The binder covers a mostly helical face of a carrier domain-containing protein from Pseudoalteromonas, where hydrophobic side chains lie among polar ones beside a short loop. It is a 69-residue minibinder that meets this surface mainly with its second and third helices.

Target: MQNSNVVKDIVLEKAQATFSGIEIDEKTDFFSVGISSLAVVNFQMEVEQALNCTVETSELMANSTLGDWVNLYQSAAQTN

Starting binder: MSEEEKIREFMSEKSKKIFKKLEKLMDSEKMEKLAKFLESIANLKDSEKLKELFEKFIDELEELLEENQ

Backbone model:
Amino acid sequence: MQNSNVVKDIVLEKAQATFSGIEIDEKTDFFSVGISSLAVVNFQMEVEQALNCTVETSELMANSTLGDWVNLYQSAAQTN
Amino acid sequence: MSEEEKIREFMSEKSKKIFKKLEKLMDSEKMEKLAKFLESIANLKDSEKLKELFEKFIDELEELLEENQ
């Protein structure tokens, strides 16, 4: 079962791998802190592999904070 | 043509040139994700964020090409 805490833990775990050495909170836009676009794409891939679910890429790029991604993936994991 | 149309046409032409060079360096799954990323930023309603993200994206791809020379 994919509950809200499990989804959040996975997204944050993949974020640590992606943003290594960069301090970012859940409200900071990824692109404002110097993370590369390629790293953000890899981040999406890692999260979706781990959760076995998908979110539209345009939605993720329009809502490019950790908090937004957690919310989006929590919704996607529960819409079976 | 409108300013928005000029921006999108510029993005299309520039990205095609870079993607053609990159396809020999990356697998097709990663290239598809990059193409979807470009499409997603092209659909952003905030044109200043669109321009900022596109320029950042292109600069990063060009740097990647230089590292593989």
């Amino acid at each position: 079962m994919q509950n809200s805490n499990v989804v959040k833990d996975i997204v944050l775990e993949k974020a640590q791998a992606t943003f290594s050495g960069i301090e970012i909170d859940e409200k900071t836009d990824f692109f404002s802190v110097g993370i590369s676009s390629l790293a953000v794409v890899n981040f999406q891939m890692e999260v979706e592999q781990a959760l076995n679910c998908t979110v539209e890429t345009s939605e993720l790029m329009a809502n490019s904070t950790l908090g937004d991604w957690v919310n989006l993936y929590q919704s996607a994991a529960q819409t079976n | 043509m409108s300013e928005e149309e000029k921006i999108r046409e510029f993005m299309s032409e520039k990205s095609k040139k870079i993607f053609k060079k990159l396809e020999k360096l990356m697998d097709s799954e990663k290239m598809e994700k990059l193409a979807k990323f470009l499409e997603s930023i092209a659909n952003l309603k905030d044109s200043e964020k669109l321009k900022e993200l596109f320029e950042k994206f292109i600069d990063e791809l060009e740097e990647l090409l230089e590292e593989n020379q």

The structures and binding effects described here may be plausible, but all are computed and none is measured. Every mutation is in the binder, and each mutant is built from and compared with the parent, the best design so far.

Binder L53, on helix 3, rests against target F31. What does the larger, aromatic side chain of L53F do?

Prediction: The mutant is less likely to bind, by the model. It has no reliable pose, so contacts cannot explain the result, though the ring may be too bulky here.

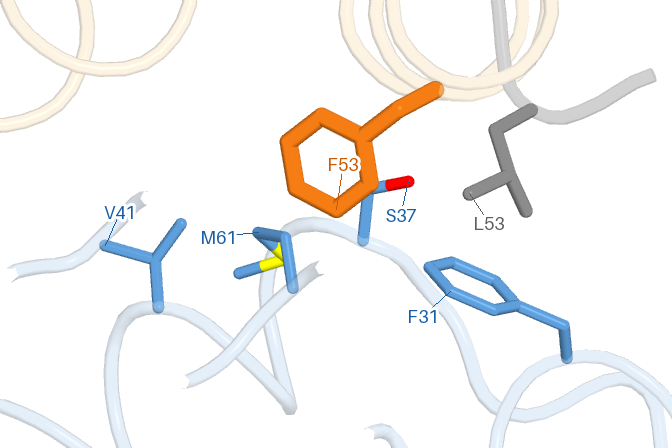
L53F near target F31 and M61, with the old side chain gray, the new one orange and target residues blue. These views use one predicted model apiece and draw its polar contacts as dashes; some don't hold up in repeat predictions, and the text doesn't count them.

Binder F37, on helix 2, packs against target F31, S37, V41 and M61, while the binder's loop residue L44 touches target A62. How does F37Y+L44E fare?

Prediction: Predicted affinity is lower, and the placement becomes uncertain. Both mutations add polarity at largely hydrophobic contacts, but their effects cannot be separated.

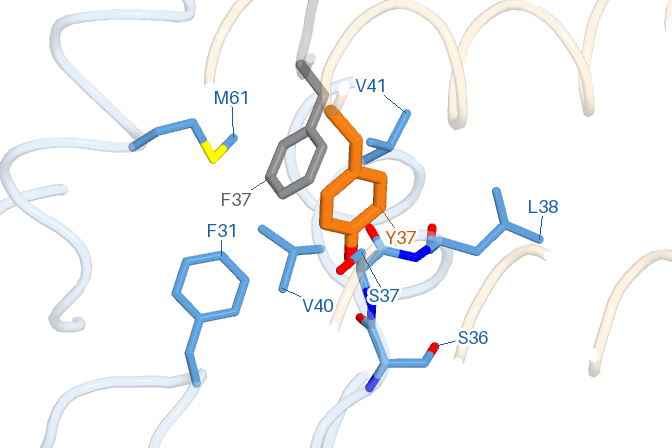
F37Y, overlaid on the parent's pose, near target F31, S37, V41 and M61.

On helix 3, binder E60 lies against target S36 and S37, hydrogen-bonding to the backbone and side chain of the latter. What follows when E60Q removes its charge?

Prediction: This is a predicted loss, with no dependable pose. Backbone NH groups at the start of a helix often favor a carboxylate, which may be why a neutral amide of similar size falls short.

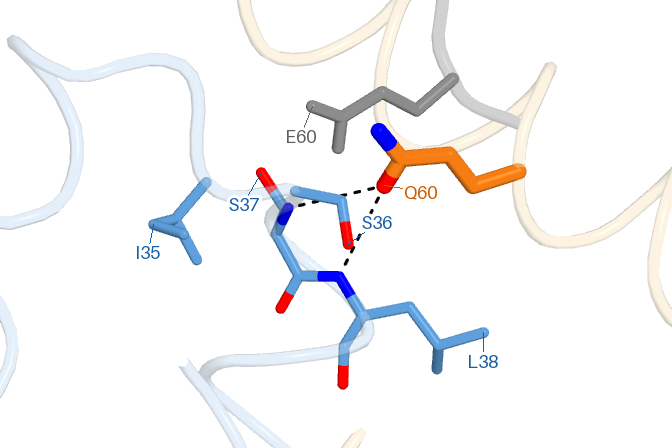
E60Q beside target S36, S37 and L38.

Binder K30, on helix 2, only grazes target N42, and binder L64, on helix 3, only grazes target L38. What is the effect of K30M+L64K?

Prediction: The pair is predicted to be harmful. The model cannot place the mutant with confidence, and the parent's faint contacts do not explain why.

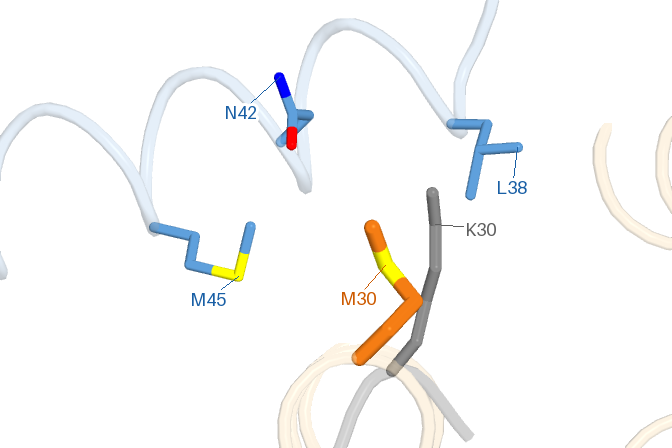
K30M near target L38, N42 and M45.

Binder K33, on helix 2, lies across target V41 and M45 and forms a salt bridge with target E48. How does K33Y compare?

Prediction: It brings a large predicted gain and becomes the parent. The tyrosine packs against target Q44, M45 and E48 and hydrogen-bonds to E48, so it probably supplies a broader surface while keeping a polar link to the acid. Elsewhere, binder E29 gains a hydrogen bond to target Q49, and binder E60 trades its bond to the target S37 side chain for one to the L38 backbone. Binder K49 loses its salt bridge with target D29.

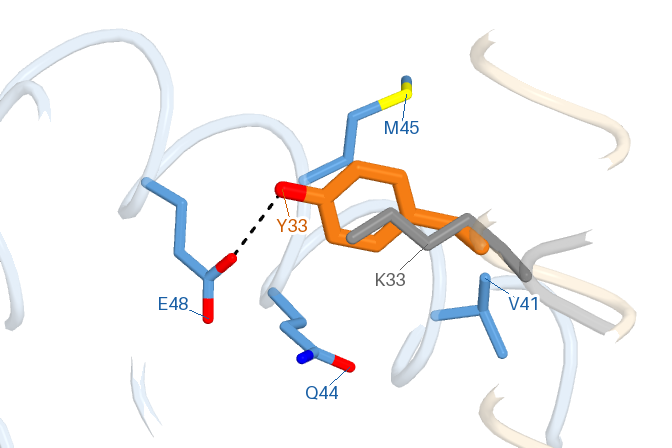
K33Y among target V41, Q44, M45 and E48.

Binder F37 still sits against target F31, S37, V41 and M61, and binder E60 now bonds to the backbone of target S37 and L38. What happens with F37L+E60R?

Prediction: Predicted affinity is much lower, and no trustworthy pose emerges. Leucine offers less surface than the ring, and arginine is poorly suited to backbone NH groups, so either could be responsible.

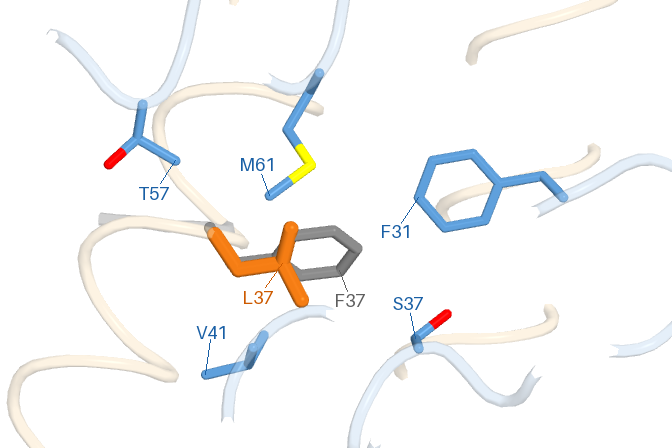
F37L, overlaid on the parent's pose, near target F31, S37, V41 and M61.

Binder K36, on helix 2, leans on target T57, and its neighbor F37 on target F31, S37, V41 and M61. Where does K36N+F37Y lead?

Prediction: The mutant is more likely to bind, by the model, and both mutations are carried forward. Binder N36 hardly reaches target T57, while Y37 keeps the ring's contacts and adds a hydrogen bond to target S37. That bond may help, though neither mutation is isolated. The earlier loss with F37Y may therefore reflect L44E or the different parent.

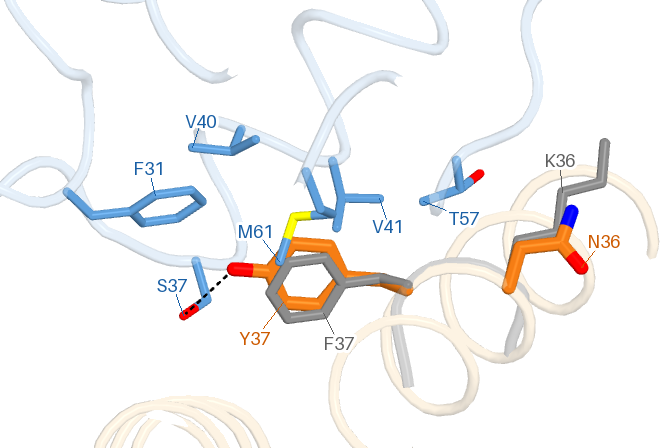
F37Y and K36N near target F31, S37, V41, T57 and M61.

Binder Y33 covers target Q44, M45 and E48, with a hydrogen bond to E48. What does the bigger ring system of Y33W do?

Prediction: The result is a large predicted loss. Tryptophan packs against target V41, Q44 and M45 but no longer engages E48. The hydrogen bonds from binder E29 and K30 to target Q49 and N42 also disappear, although new ones form to target T57 and S58. Aromatic bulk apparently cannot replace tyrosine's shape and hydroxyl.

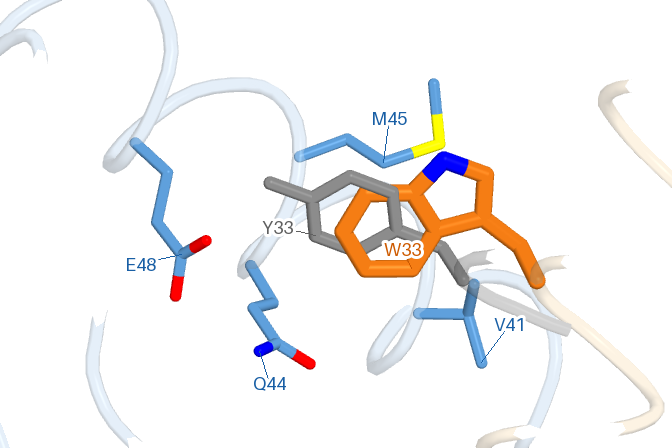
Y33W among target V41, Q44, M45 and E48.

Binder K30 now hydrogen-bonds to target N42 and lies along M45, while binder F57, on helix 3, touches target S37. How does K30N+F57N fare?

Prediction: It is predicted to be very harmful, and the pose is unresolved. Asparagine may be too short at position 30, or too small and polar to replace the ring at 57.

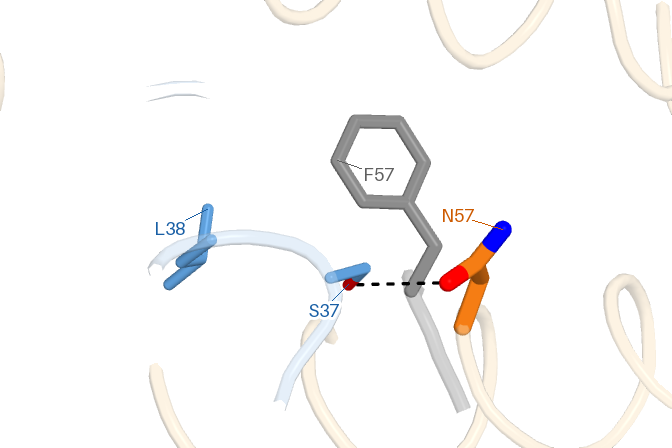
F57N beside target S37 and L38.

Binder I41, on helix 2, just brushes target M61. What comes of enlarging it with I41F?

Prediction: Predicted affinity is lower. The phenylalanine makes no lasting contact with the target. So small a change in contacts explains little, but the ring might disturb the binder's own packing.

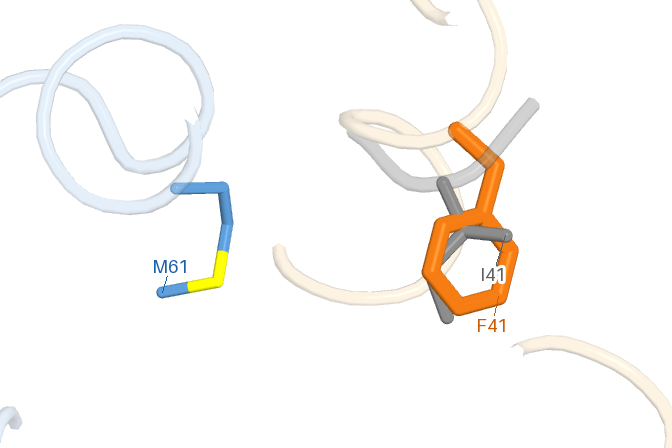
I41F near target M61.

Binder I41 brushes target M61, binder L53 rests on target F31, and binder E60 bonds to the backbone of target S37 and L38. What is the effect of I41L+L53Q+E60M?

Prediction: The mutant is far less likely to bind, by the model. Binder L41 has no stable target contact, Q53 scarcely meets target F31, and M60 keeps only packing against target L38. Binder K56 also loses its bond to the target I35 backbone. The missing backbone bonds are a likely cause, though the three mutations are confounded.

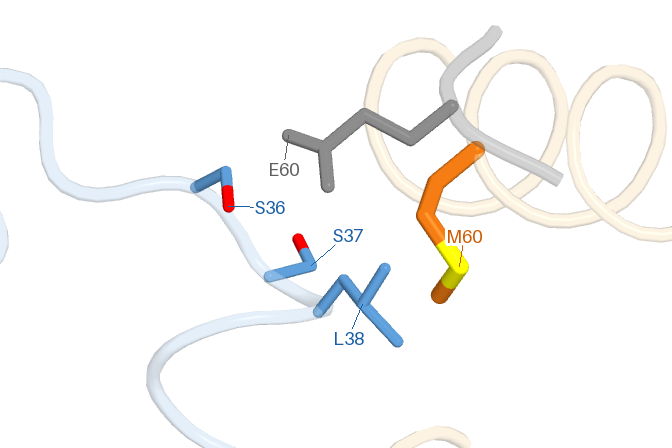
E60M beside target S36, S37 and L38.

With binder Y33 spanning target Q44, M45 and E48, what happens when Y33N puts a small polar side chain there?

Prediction: Predicted affinity is much lower. Asparagine only skims target V41 and M45, and binder E29 and K30 again lose their hydrogen bonds. Contacts with target A62 and D29 return without making up the difference. Asparagine seems too short to cover this patch or reach target E48.

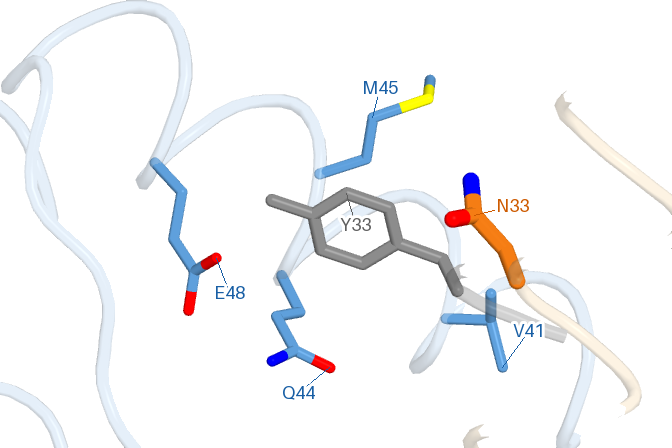
Y33N near target V41, Q44, M45 and E48.

Binder K56, on helix 3, hydrogen-bonds to the backbone of target I35 and packs against S36, both in the target's loop. What does K56G do?

Prediction: It gives a predicted loss. Glycine makes no persistent target contact, although binder E60 picks up a hydrogen bond to target S36. Losing the lysine's hold on the loop probably matters, and glycine also tends to destabilize helices.

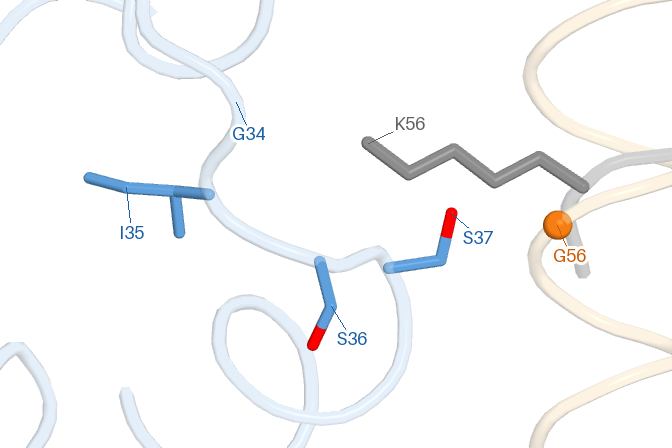
K56G beside target G34, I35, S36 and S37.

Binder F10 and L25, on helix 1, have no regular contact with the target, while binder S40, on helix 2, nestles against target T57, S58 and M61. How does F10Y+L25I+S40A compare?

Prediction: The set is predicted to be helpful and becomes the parent. Binder Y10 and I25 stay off the interface, and A40 keeps the serine's contacts. Alanine favors helices and has no hydroxyl to bury, which could suit this spot, but the helix 1 mutations may contribute through the fold.

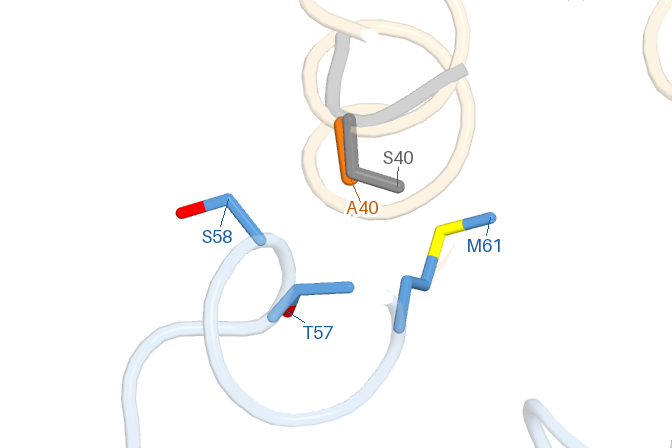
S40A against target T57, S58 and M61.

Binder Y33 bonds to target E48, binder I41 now packs against target M61, and binder E60 holds the backbone of target S37 and L38. What follows from Y33E+I41V+E60T?

Prediction: There is a large predicted loss and no credible pose. Glutamate at 33 could repel target E48, while valine and threonine shorten the other two side chains. Their shares in the result are unknown.

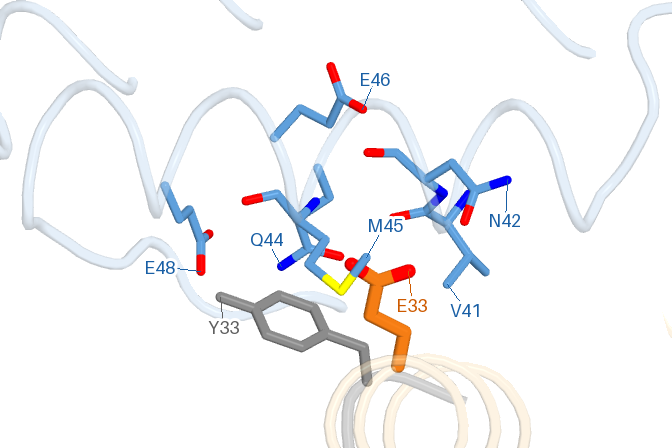
Y33E, overlaid on the parent's pose, near target Q44, M45 and E48.

Binder Y37 hydrogen-bonds to target S37 and packs against it and target V41, T57 and M61. Binder F57 also touches target S37. How does Y37L+F57Y fare?

Prediction: The mutant is less likely to bind, by the model. Leucine reaches the same target residues without the hydrogen bond, and binder Y57 still touches target S37. The missing ring and hydroxyl at 37 are the likelier cause, though this pair cannot establish that.

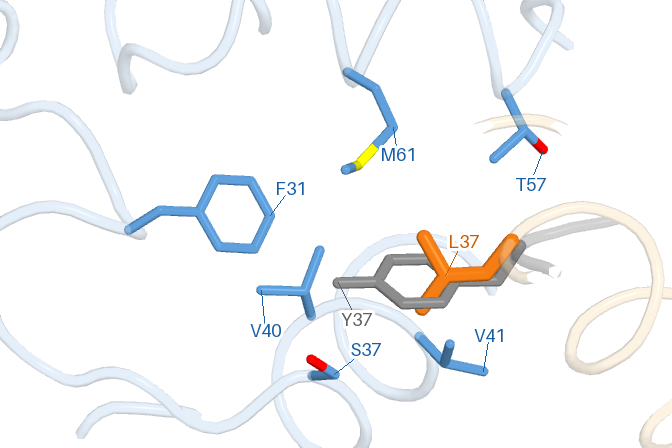
Y37L among target S37, V41, T57 and M61.

Binder E29, on helix 2, hydrogen-bonds to target Q49, whereas binder D59, on helix 3, makes no consistent target contact. What does E29L+D59N do?

Prediction: The pair is predicted to be harmless but no improvement, so the parent stays. Leucine packs against target M45 and Q49, perhaps offsetting the lost hydrogen bond, and binder N59 remains off the interface. Binder Y37 also loses its bond to target S37, which suggests that this bond is not essential.

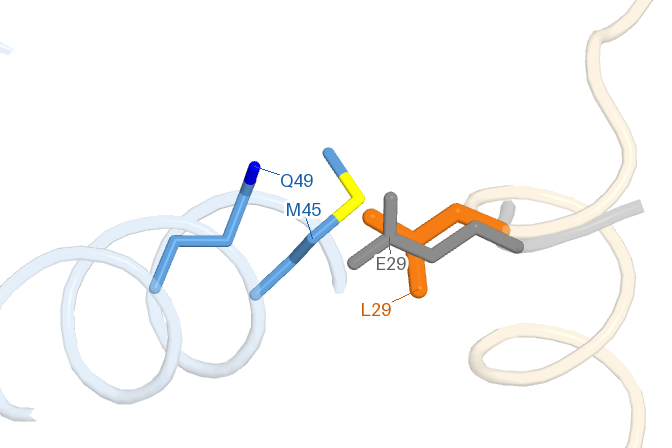
E29L beside target M45 and Q49.

In the parent, binder Y37 bonds to target S37 and lies against V41, T57 and M61. What is the effect of Y37L alone?

Prediction: Predicted affinity is much lower. Leucine keeps the same packing partners but cannot hydrogen-bond, and binder K56 slips off target S36. Since the previous mutant lost the hydrogen bond at no net cost, the ring's size and shape probably matter as well. The milder loss with Y37L+F57Y suggests that tyrosine at binder position 57 partly compensates.

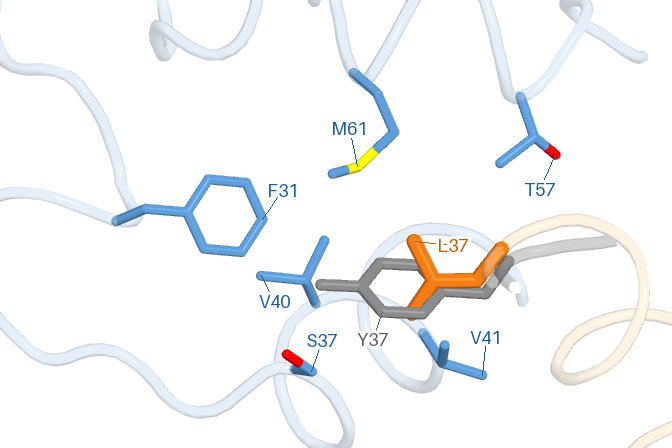
Y37L near target F31, S37, V41, T57 and M61.

Binder Y33 covers target Q44, M45 and E48, binder A40 meets target T57, S58 and M61, and binder L53 now only grazes target F31 and M61. What happens with Y33A+A40G+L53Y?

Prediction: The combination is predicted to be very harmful. Binder A33 retains only target M45, and G40 makes just faint contact, although Y53 packs against target F31. Stripping surface from helix 2 is the probable cause, in line with the other replacements of Y33, but no single mutation is isolated.

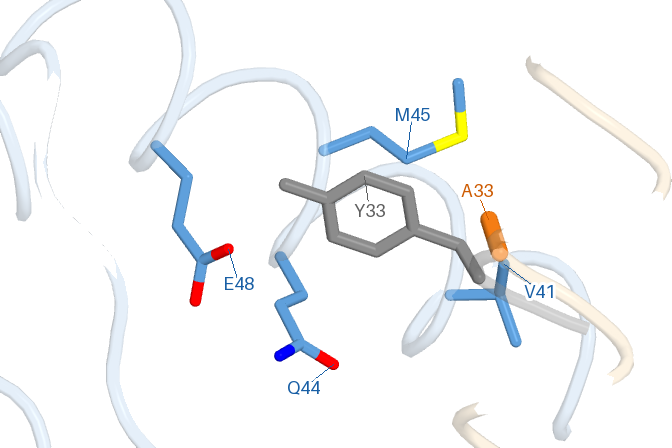
Y33A near target V41, Q44, M45 and E48.

The best design overall carries F10Y+L25I+K33Y+K36N+F37Y+S40A. Its modelled interface is confident, and its predicted affinity is much higher than that of the starting binder.

Final binder: MSEEEKIREYMSEKSKKIFKKLEKIMDSEKMEYLANYLEAIANLKDSEKLKELFEKFIDELEELLEENQ

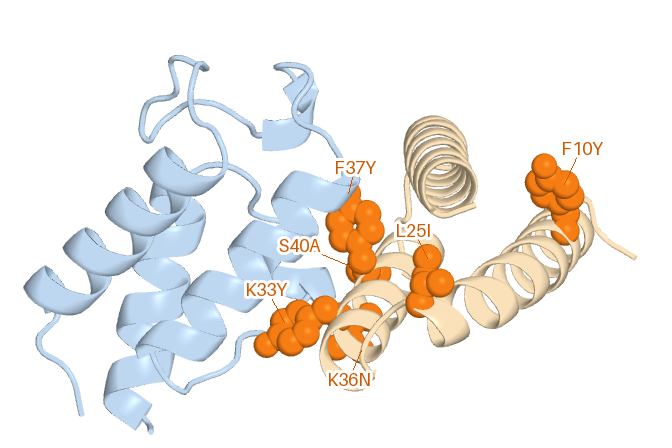
The final complex, with the target pale blue, the binder pale orange and the side chains that differ from the start as orange spheres.

The predictions favor two tyrosines on binder helix 2. At position 33, the ring covers target Q44 and M45 while the hydroxyl reaches E48, and lysine, tryptophan and asparagine all do much worse. At 37, they favor an aromatic ring against target S37, V41, T57 and M61, with leucine a poor substitute. Around these, the best design has a small alanine at 40 against target T57, S58 and M61, isoleucine at 41 against M61, leucine at 34 against V41, and a long lysine at 30 reaching N42 and M45. Binder position 29 appears to accept either glutamate or leucine.

On helix 3, the predictions favor side chains that grip the target's backbone: lysine at 56 for target I35, and glutamate at 60 for target S37 and L38, with an aromatic ring at 57 alongside. They argue against removing the charge at 60, cutting 56 back to glycine, or putting phenylalanine at 41 or 53.